# Exploring a minibinder for MoaC, mutation by mutation

The target is the bacterial cyclic pyranopterin monophosphate synthase MoaC.

Target sequence: MGMVDVTEKPVMRRQAIASGKIVLAPATISEIRAGRIKKGDPLQVAEIAAMNSAKQTHLLIPHCHQITLDTVKVSFSVEKNFIKARCHVRCQARTGVEMEALVGVSLALNTIWDMVKYLEKDENGQYPGTKMTEIQVEMKEKIAGPASVGKERES

Starting minibinder: GISPSERVLRTLRGQRREAREGTIEPESREAARRLLEYIVEEAREDGADEEDRANIAEMAEIVAEIEAS

In silico complex, binder last:
């Protein structure tokens, strides 16, 4: 049940992009756009949650190695009935960082949900129209270290 | 999915229940009229079918009750 042993693997430049969507009522999105969410801007808080959680992925997913991340960049696209989050992670490491990107985007979406759920709950306390969907890895990539030139796709 | 008016109606029904129980949060109470106004404005701009008009009528009753509570 142990981790993959990466002692012999070279350090390479690694990056990954993950994305996902949270489906919300258009009225809820109107409240977000107008800055009327009482506990603060959900997108700013979600960006912070994504950065923090991406850096802590090894604490959450047991087989993920502890990796020092060089950047975590988060962006949002706000549409009429959904918000799309993207999380772009870059580092130099012995393993890929697609899990760090996935964790970041997932916690961004969870954070948005938590901050706006009072506008989404129905009379039974359920969320009939709210969902997170299309959580995916858009890209992952590794590039040999500084002494090498070339681009390889991770497998 | 369910229409925008139906989604908001269900949320307002939940807020009415919370108001009747004395558990409604301030932010929910403050948002209730704005949710109704969003749907009313959408109906004015895009048109409303029979379902939308019925939903709006019920929403108006709910918001009035919440504000009076």
């Amino acid at each position: 049940m142990g981790m993959v042993d990466v002692t012999e693997k070279p350090v390479m430049r690694r990056q990954a992009i993950a994305s996902g969507k949270i489906v919300l009522a258009p009225a809820t999105i109107s409240e977000i756009r107008a800055g009327r969410i009482k506990k603060g801007d959900p997108l700013q808080v979600a960006e912070i949650a994504a950065m923090n959680s991406a850096k802590q992925t090894h604490l959450l997913i047991p087989h993920c190695h502890q990796i020092t991340l060089d950047t975590v960049k988060v962006s949002f696209s706000v549409e009429k009935n959904f918000i799309k989050a993207r999380c772009h992670v870059r580092c130099q490491a012995r393993t890929g960082v697609e899990m760090e990107a996935l964790v970041g985007v997932s916690l961004a979406l969870n954070t948005i949900w938590d901050m706006v759920k009072y506008l989404e709950k129905d009379e039974n306390g359920q969320y009939p129209g709210t969902k997170m969907t299309e959580i995916q890895v858009e890209m992952k990539e590794k590039i040999a270290g500084p002494a090498s030139v070339g681009k390889e796709r991770e497998s | 999915g369910i229409s925008p008016s139906e989604r908001v109606l269900r949320t307002l029904r939940g807020q009415r229940r919370e108001a009747r129980e004395g558990t409604i949060e301030p932010e929910s109470r403050e948002a209730a009229r704005r949710l109704l106004e969003y749907i009313v404005e959408e109906a004015r701009e895009d048109g409303a079918d029979e379902e939308d008009r019925a939903n709006i009528a019920e929403m108006a009753e709910i918001v009035a009750e919440i504000e009076a509570s």

Every structure and binding outcome here comes from a computed prediction, and none is measured.

## R34T

Problem: Does R34T reduce binding to the target?

Solution: Yes, predicted binding falls. In the binder's second helix, Arg34 forms a salt bridge with the target's Glu31, though it also lies near the like-charged target Arg36. Threonine removes that repulsion and still touches Arg36, but offers Glu31 only a hydrogen bond.

Farther away, binder Arg7 loses its hydrogen bond to the target's Gly129 backbone, and binder Arg13 loses its salt bridge and packing with target Glu123. These losses may together outweigh the relief from repulsion. The starting design remains the parent.

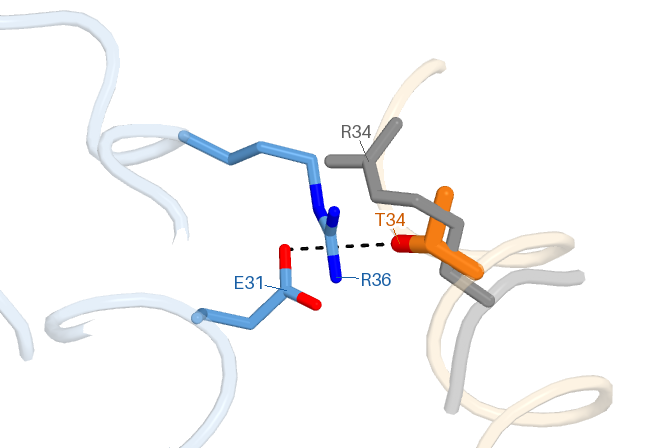
R34T beside the target's Glu31 and Arg36, with the old side chain in gray, the new one in orange and target residues in blue. These views use one predicted model apiece and draw its polar contacts as dashes; a bond that most other predictions lack is treated as absent in the text.

## R7Q

Problem: Does the R7Q mutant still hold onto the target as well as before?

Solution: Yes, and it is predicted to hold even better. Arg7, in the binder's first helix, rests against the target's Ala25 and Gly129, bonds to the Gly129 backbone and forms a salt bridge with target Glu120. Glutamine keeps the Ala25 contact and hydrogen-bonds to Glu120, leaving Gly129 behind. Binder Ile2 also comes to lie against target Pro128.

A shorter, neutral side chain may fit this spot more comfortably while still giving Glu120 a polar partner. R7Q is carried forward as the new parent.

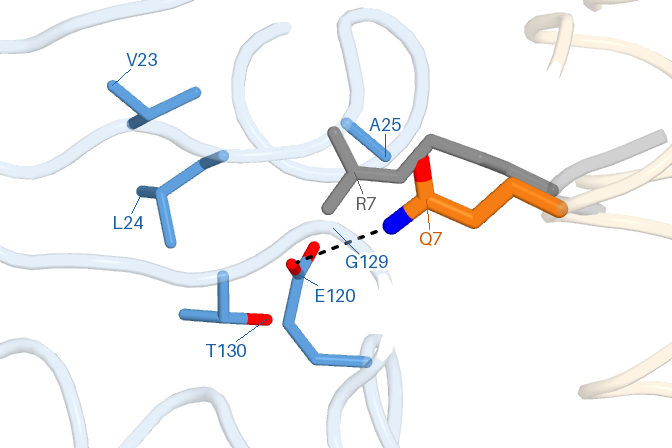
R7Q with the target's Ala25, Glu120 and Gly129.

## S28D

Problem: Does S28D disrupt the binder's association with the target?

Solution: Yes, the modelled association is weakened. Ser28, in the binder's second helix, only grazes the target's Tyr118. Aspartate makes fuller contact with that ring and adds a salt bridge to target Lys38, but the neighbouring binder Glu27 loses its own contact with Tyr118.

The new charge pair may not repay the cost of stripping water from a carboxylate beside an aromatic ring. The parent keeps Ser28.

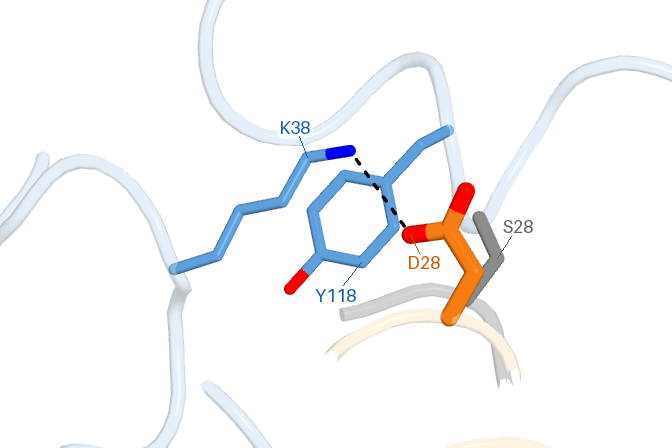
S28D near the target's Lys38 and Tyr118.

## Q15W

Problem: Does Q15W reduce binding to the target?

Solution: No, it increases predicted binding. Gln15, in the binder's first helix, hardly reaches the target's Tyr118. Tryptophan lays its broad ring against both Tyr118 and target Leu119.

Covering these largely hydrophobic side chains probably explains the gain. It comes even though binder Leu35 draws back from Leu119 and binder Arg34 stops packing against target Glu31, keeping just the salt bridge there. The parent now carries R7Q and Q15W.

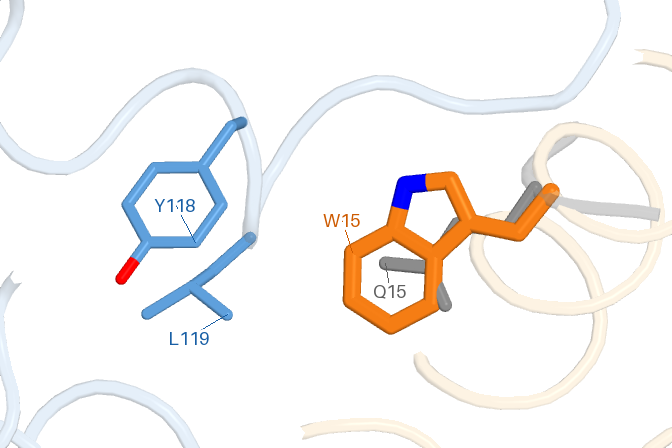
Q15W alongside the target's Tyr118 and Leu119.

## L35M

Problem: Does the L35M mutant grip the target as well as the parent does?

Solution: Yes, about as well in the prediction. Leu35, in the binder's second helix, makes only glancing contact with the target's Ala27, Glu31 and Leu119. Methionine settles against Ala27. Exchanging one flexible or branched hydrophobic side chain for another of similar size seems to matter little here, and Leu35 stays.

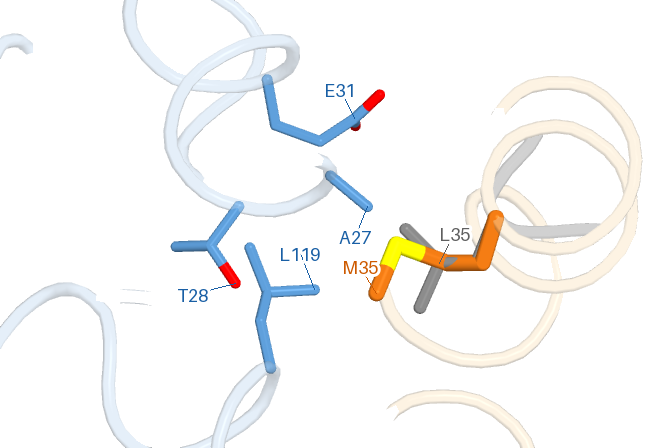
L35M with the target's Ala27, Glu31 and Leu119.

## G14Q

Problem: Does G14Q disrupt the binder's association with the target?

Solution: Yes, the predicted association is severely disrupted. Gly14, in the binder's first helix, just brushes the target's Glu123. With glutamine there, the binder cannot be placed reliably on the target, so there are no trustworthy new contacts to explain the drop. The parent keeps its glycine.

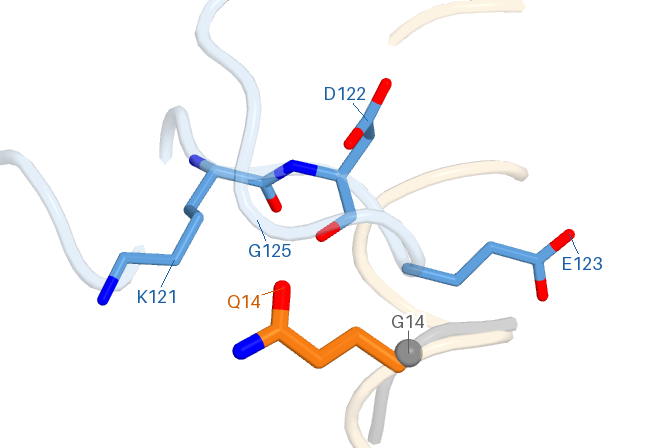
G14Q near the target's Lys121, Asp122 and Glu123.

## E25Q

Problem: Does E25Q reduce binding to the target?

Solution: No, predicted binding holds about level. Glu25 sits in a binder loop, in marginal contact with the target's Lys38. Its neutral counterpart, glutamine, finds no lasting partner on the target. The charge apparently contributes little at this edge of the interface, and the parent is unchanged.

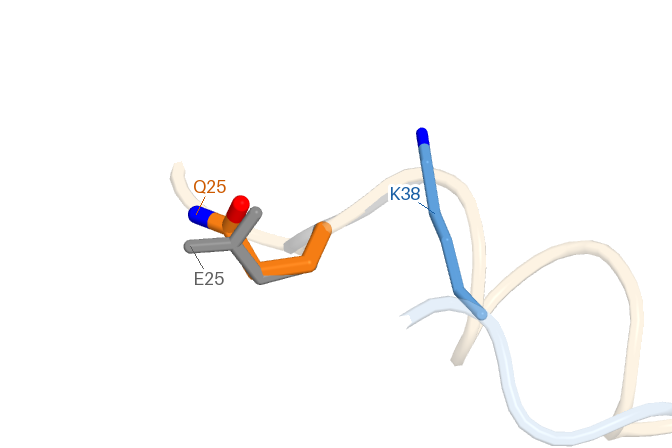
E25Q and the target's Lys38.

## G14R

Problem: Does the G14R mutant still hold onto the target as well as before?

Solution: Yes, it is expected to hold roughly as well. Where binder Gly14 only skims the target's Glu123, arginine stretches along target Lys121, Asp122 and Glu123. Binder Leu35 also gains contact with target Glu31.

Arginine brings its positive charge close to Lys121, which may cancel the benefit of the added packing. Since this long side chain is tolerated, size alone cannot explain the G14Q result. Gly14 is retained.

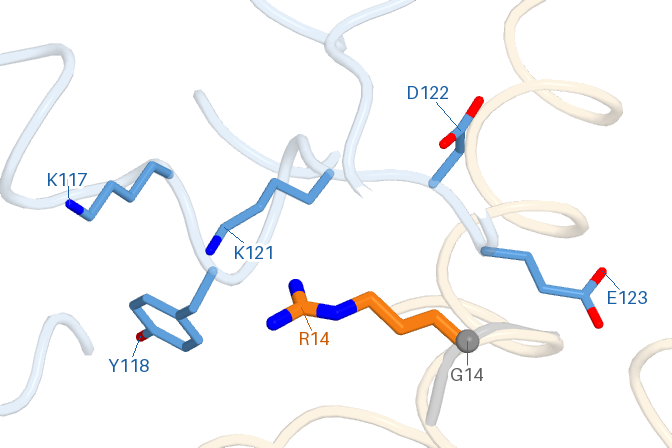
G14R beside the target's Lys121, Asp122 and Glu123.

## R10H

Problem: Does R10H disrupt the binder's association with the target?

Solution: Yes, association is computed to be weaker. Arg10, in the binder's first helix, lies against the target's Asp122, and its backbone hydrogen-bonds to the backbone of target Glu123. Histidine preserves both interactions and even adds a hydrogen bond to Glu123.

The contacts do not explain the loss. One possibility is that this acidic stretch prefers arginine's positive charge to a mostly neutral histidine. Arg10 stays.

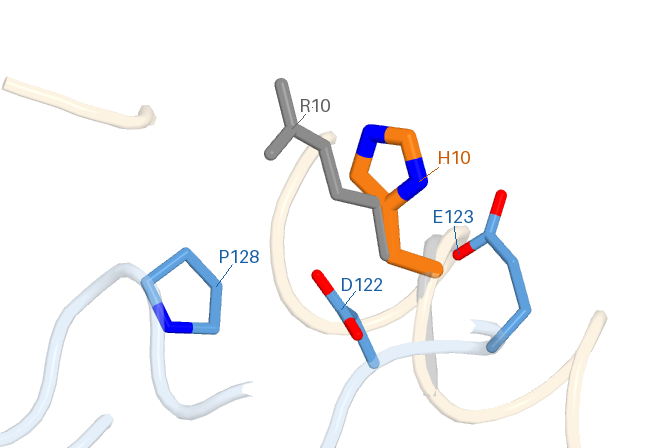
R10H with the target's Asp122, Glu123 and Pro128.

## E42M

Problem: Does E42M reduce binding to the target?

Solution: No, binding is predicted to stay about the same. Glu42, in the binder's second helix, forms a salt bridge with the target's Lys80. Methionine gives that up and makes no consistent contact in its place. The bridge seems dispensable, perhaps because water competes well for both charges. With nothing gained, the parent keeps Glu42.

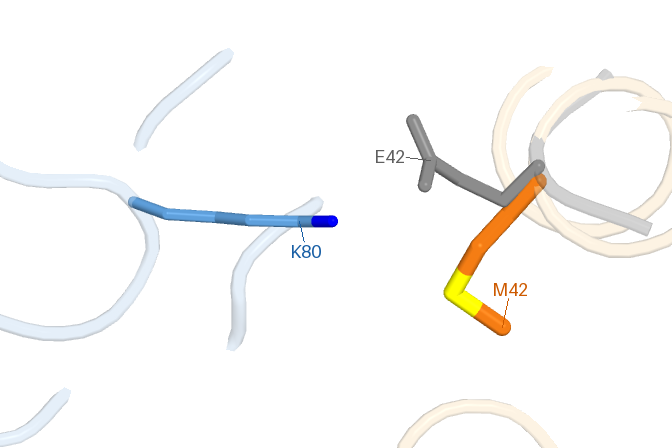
E42M and the target's Lys80.

## S28M

Problem: Does the S28M mutant keep hold of the target as well as the parent does?

Solution: Yes, its modelled hold is much the same. Methionine turns binder Ser28's faint touch on the target's Tyr118 into real packing. Elsewhere, binder Trp15 gains a hydrogen bond to the Tyr118 backbone, binder Glu25 forms a salt bridge with target Lys38, and binder Leu35 meets target Leu119.

A nonpolar side chain seems easier to accommodate here than aspartate was on the earlier parent, but the contacts leave it unclear why these additions bring no gain. The mutation is not carried forward.

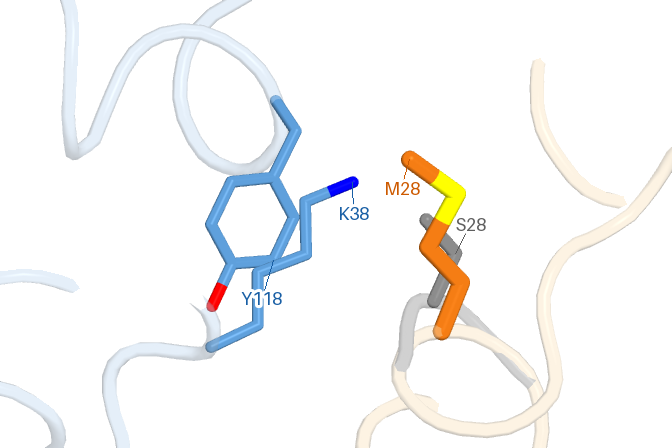
S28M near the target's Lys38 and Tyr118.

## L35Y

Problem: Does L35Y disrupt the binder's association with the target?

Solution: Yes, the predicted association suffers. Tyrosine presses against the target's Ala27, Glu31 and Leu119, which binder Leu35 only grazes, and hydrogen-bonds to target Thr28, including its backbone. Binder Glu25 also gains a salt bridge with target Lys38.

However, binder Trp15 loses its packing against target Tyr118, although it picks up a hydrogen bond to that residue's backbone. The bulky tyrosine may unsettle the tryptophan in a way that the slimmer methionine does not. Leu35 remains in the parent.

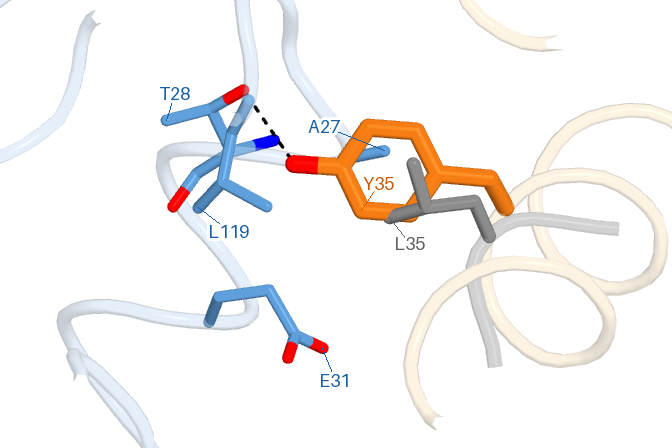
L35Y among the target's Ala27, Thr28, Glu31 and Leu119.

## E42D

Problem: Does E42D reduce binding to the target?

Solution: No, computed binding is essentially unchanged. Aspartate is shorter than the binder's Glu42 but still forms the salt bridge with the target's Lys80. Together with E42M, this suggests that neither length nor charge matters much at this position. The parent stays as it is.

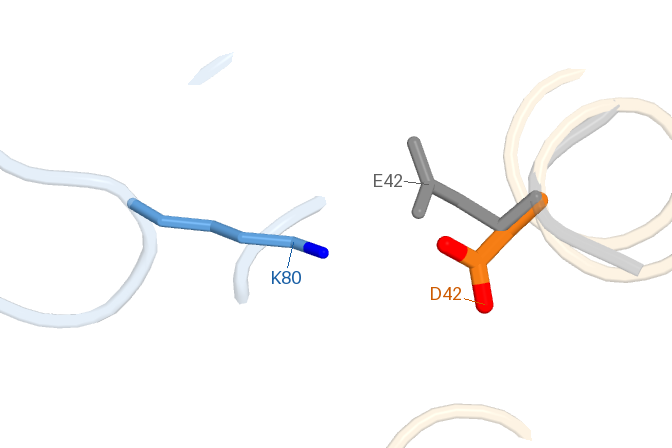
E42D and the target's Lys80.

## Q7H

Problem: Does the Q7H mutant still hold onto the target as well as before?

Solution: No, it is predicted to hold on less well. Binder Gln7 touches the target's Ala25 and hydrogen-bonds to target Glu120. Histidine contacts both, but its hydrogen bond goes to the backbone of target Leu119 instead. The rigid ring may be unable to reproduce the geometry that glutamine's flexible amide finds with Glu120. Gln7 is kept.

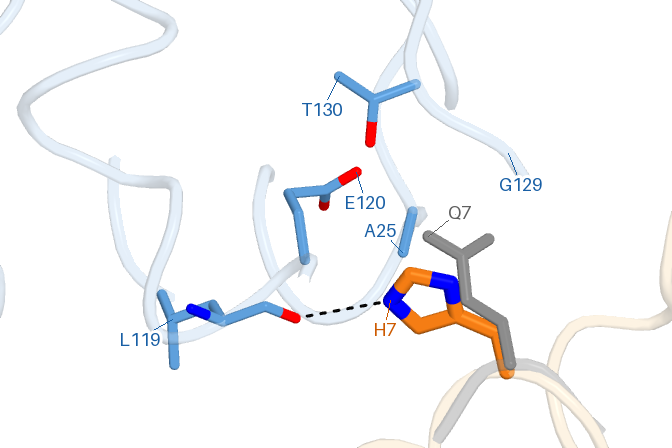
Q7H with the target's Ala25, Leu119 and Glu120.

## Q7M

Problem: Does Q7M disrupt the binder's association with the target?

Solution: Yes, association weakens in the model. Methionine gives up binder Gln7's contact with the target's Ala25 and its hydrogen bond to target Glu120, and lies against Glu120, Asp122 and Pro128 of the target instead. That leaves a nonpolar side chain beside acidic groups it cannot satisfy.

Across arginine, histidine, methionine and glutamine, the best fit appears to be a flexible, neutral hydrogen-bond donor. The parent keeps Gln7.

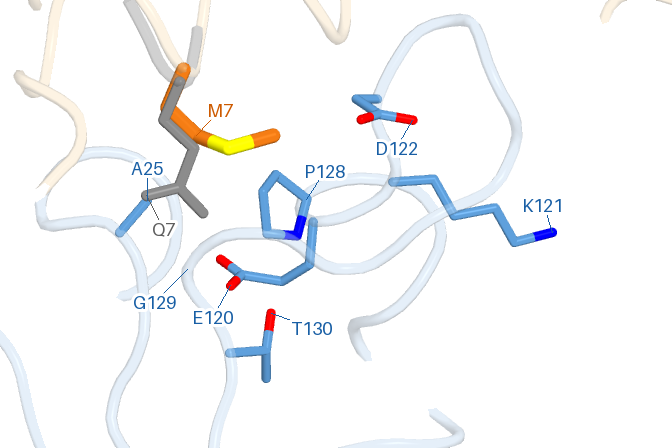
Q7M near the target's Ala25, Glu120, Asp122 and Pro128.

## T11Q

Problem: Does T11Q reduce binding to the target?

Solution: Yes, predicted binding drops sharply. Thr11, in the binder's first helix, sits against the target's Leu119 and hydrogen-bonds to the backbone of target Leu119 and Lys121. Glutamine keeps the packing and the Lys121 bond, but trades the Leu119 bond for one to the backbone of target Tyr118. Binder Glu25 also gains a salt bridge with target Lys38.

So modest a rearrangement does not fully explain so large a loss. Threonine's short side chain may let the helix sit closer to the target's backbone than glutamine allows. Thr11 stays.

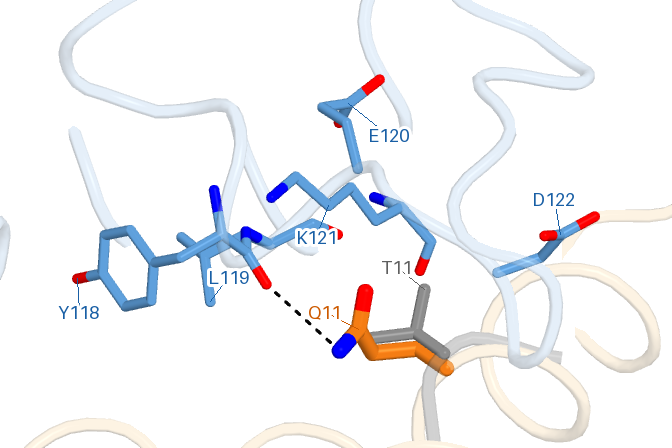
T11Q beside the target's Tyr118, Leu119 and Lys121.

## The final design

The best design overall carries R7Q and Q15W. It is predicted to bind far better than the starting design, and its interface is modelled with confidence.

Final sequence: GISPSEQVLRTLRGWRREAREGTIEPESREAARRLLEYIVEEAREDGADEEDRANIAEMAEIVAEIEAS

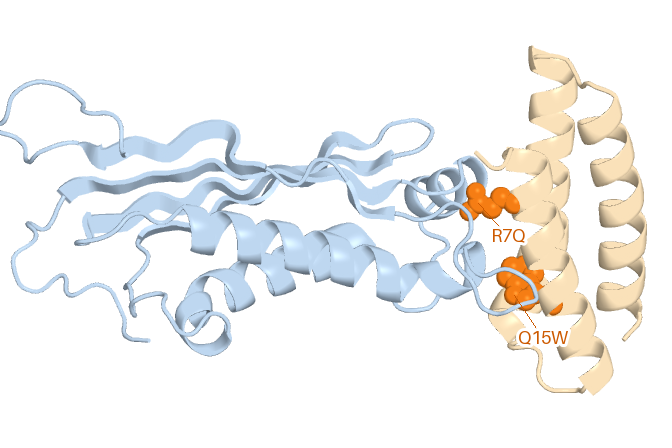
The whole final complex, with the target in pale blue, the binder in pale orange and the side chains that differ from the start as orange spheres.

## What MoaC wants from a binder

The predictions favor a first helix fitted closely to the target's stretch from Tyr118 to Glu123. On the binder, that means a neutral amide at position 7 for target Glu120, a compact threonine at 11 for the backbone of target Leu119 and Lys121, and a large aromatic ring at 15 to cover target Tyr118 and Leu119. Arginine is preferred over histidine at 10, beside target Asp122. Binder Arg13 and Arg17 also engage target Glu123, though neither is tested by mutation.

In the second helix, the predictions favor arginine at 34, paired with target Glu31, and a medium-sized hydrophobic residue at 35. The untested binder Tyr38 lies against target Pro26, Ala27 and Ser30. Binder position 42, and position 25 in the loop, tolerate losing their charge.

The changes to avoid, by these predictions, are above all glutamine at binder positions 11 and 14. Histidine or methionine at 7, histidine at 10, aspartate at 28, threonine at 34 and tyrosine at 35 also carry a cost. Several of these add a hydrogen bond or salt bridge and still lower predicted binding, so judge each new contact alongside what it displaces.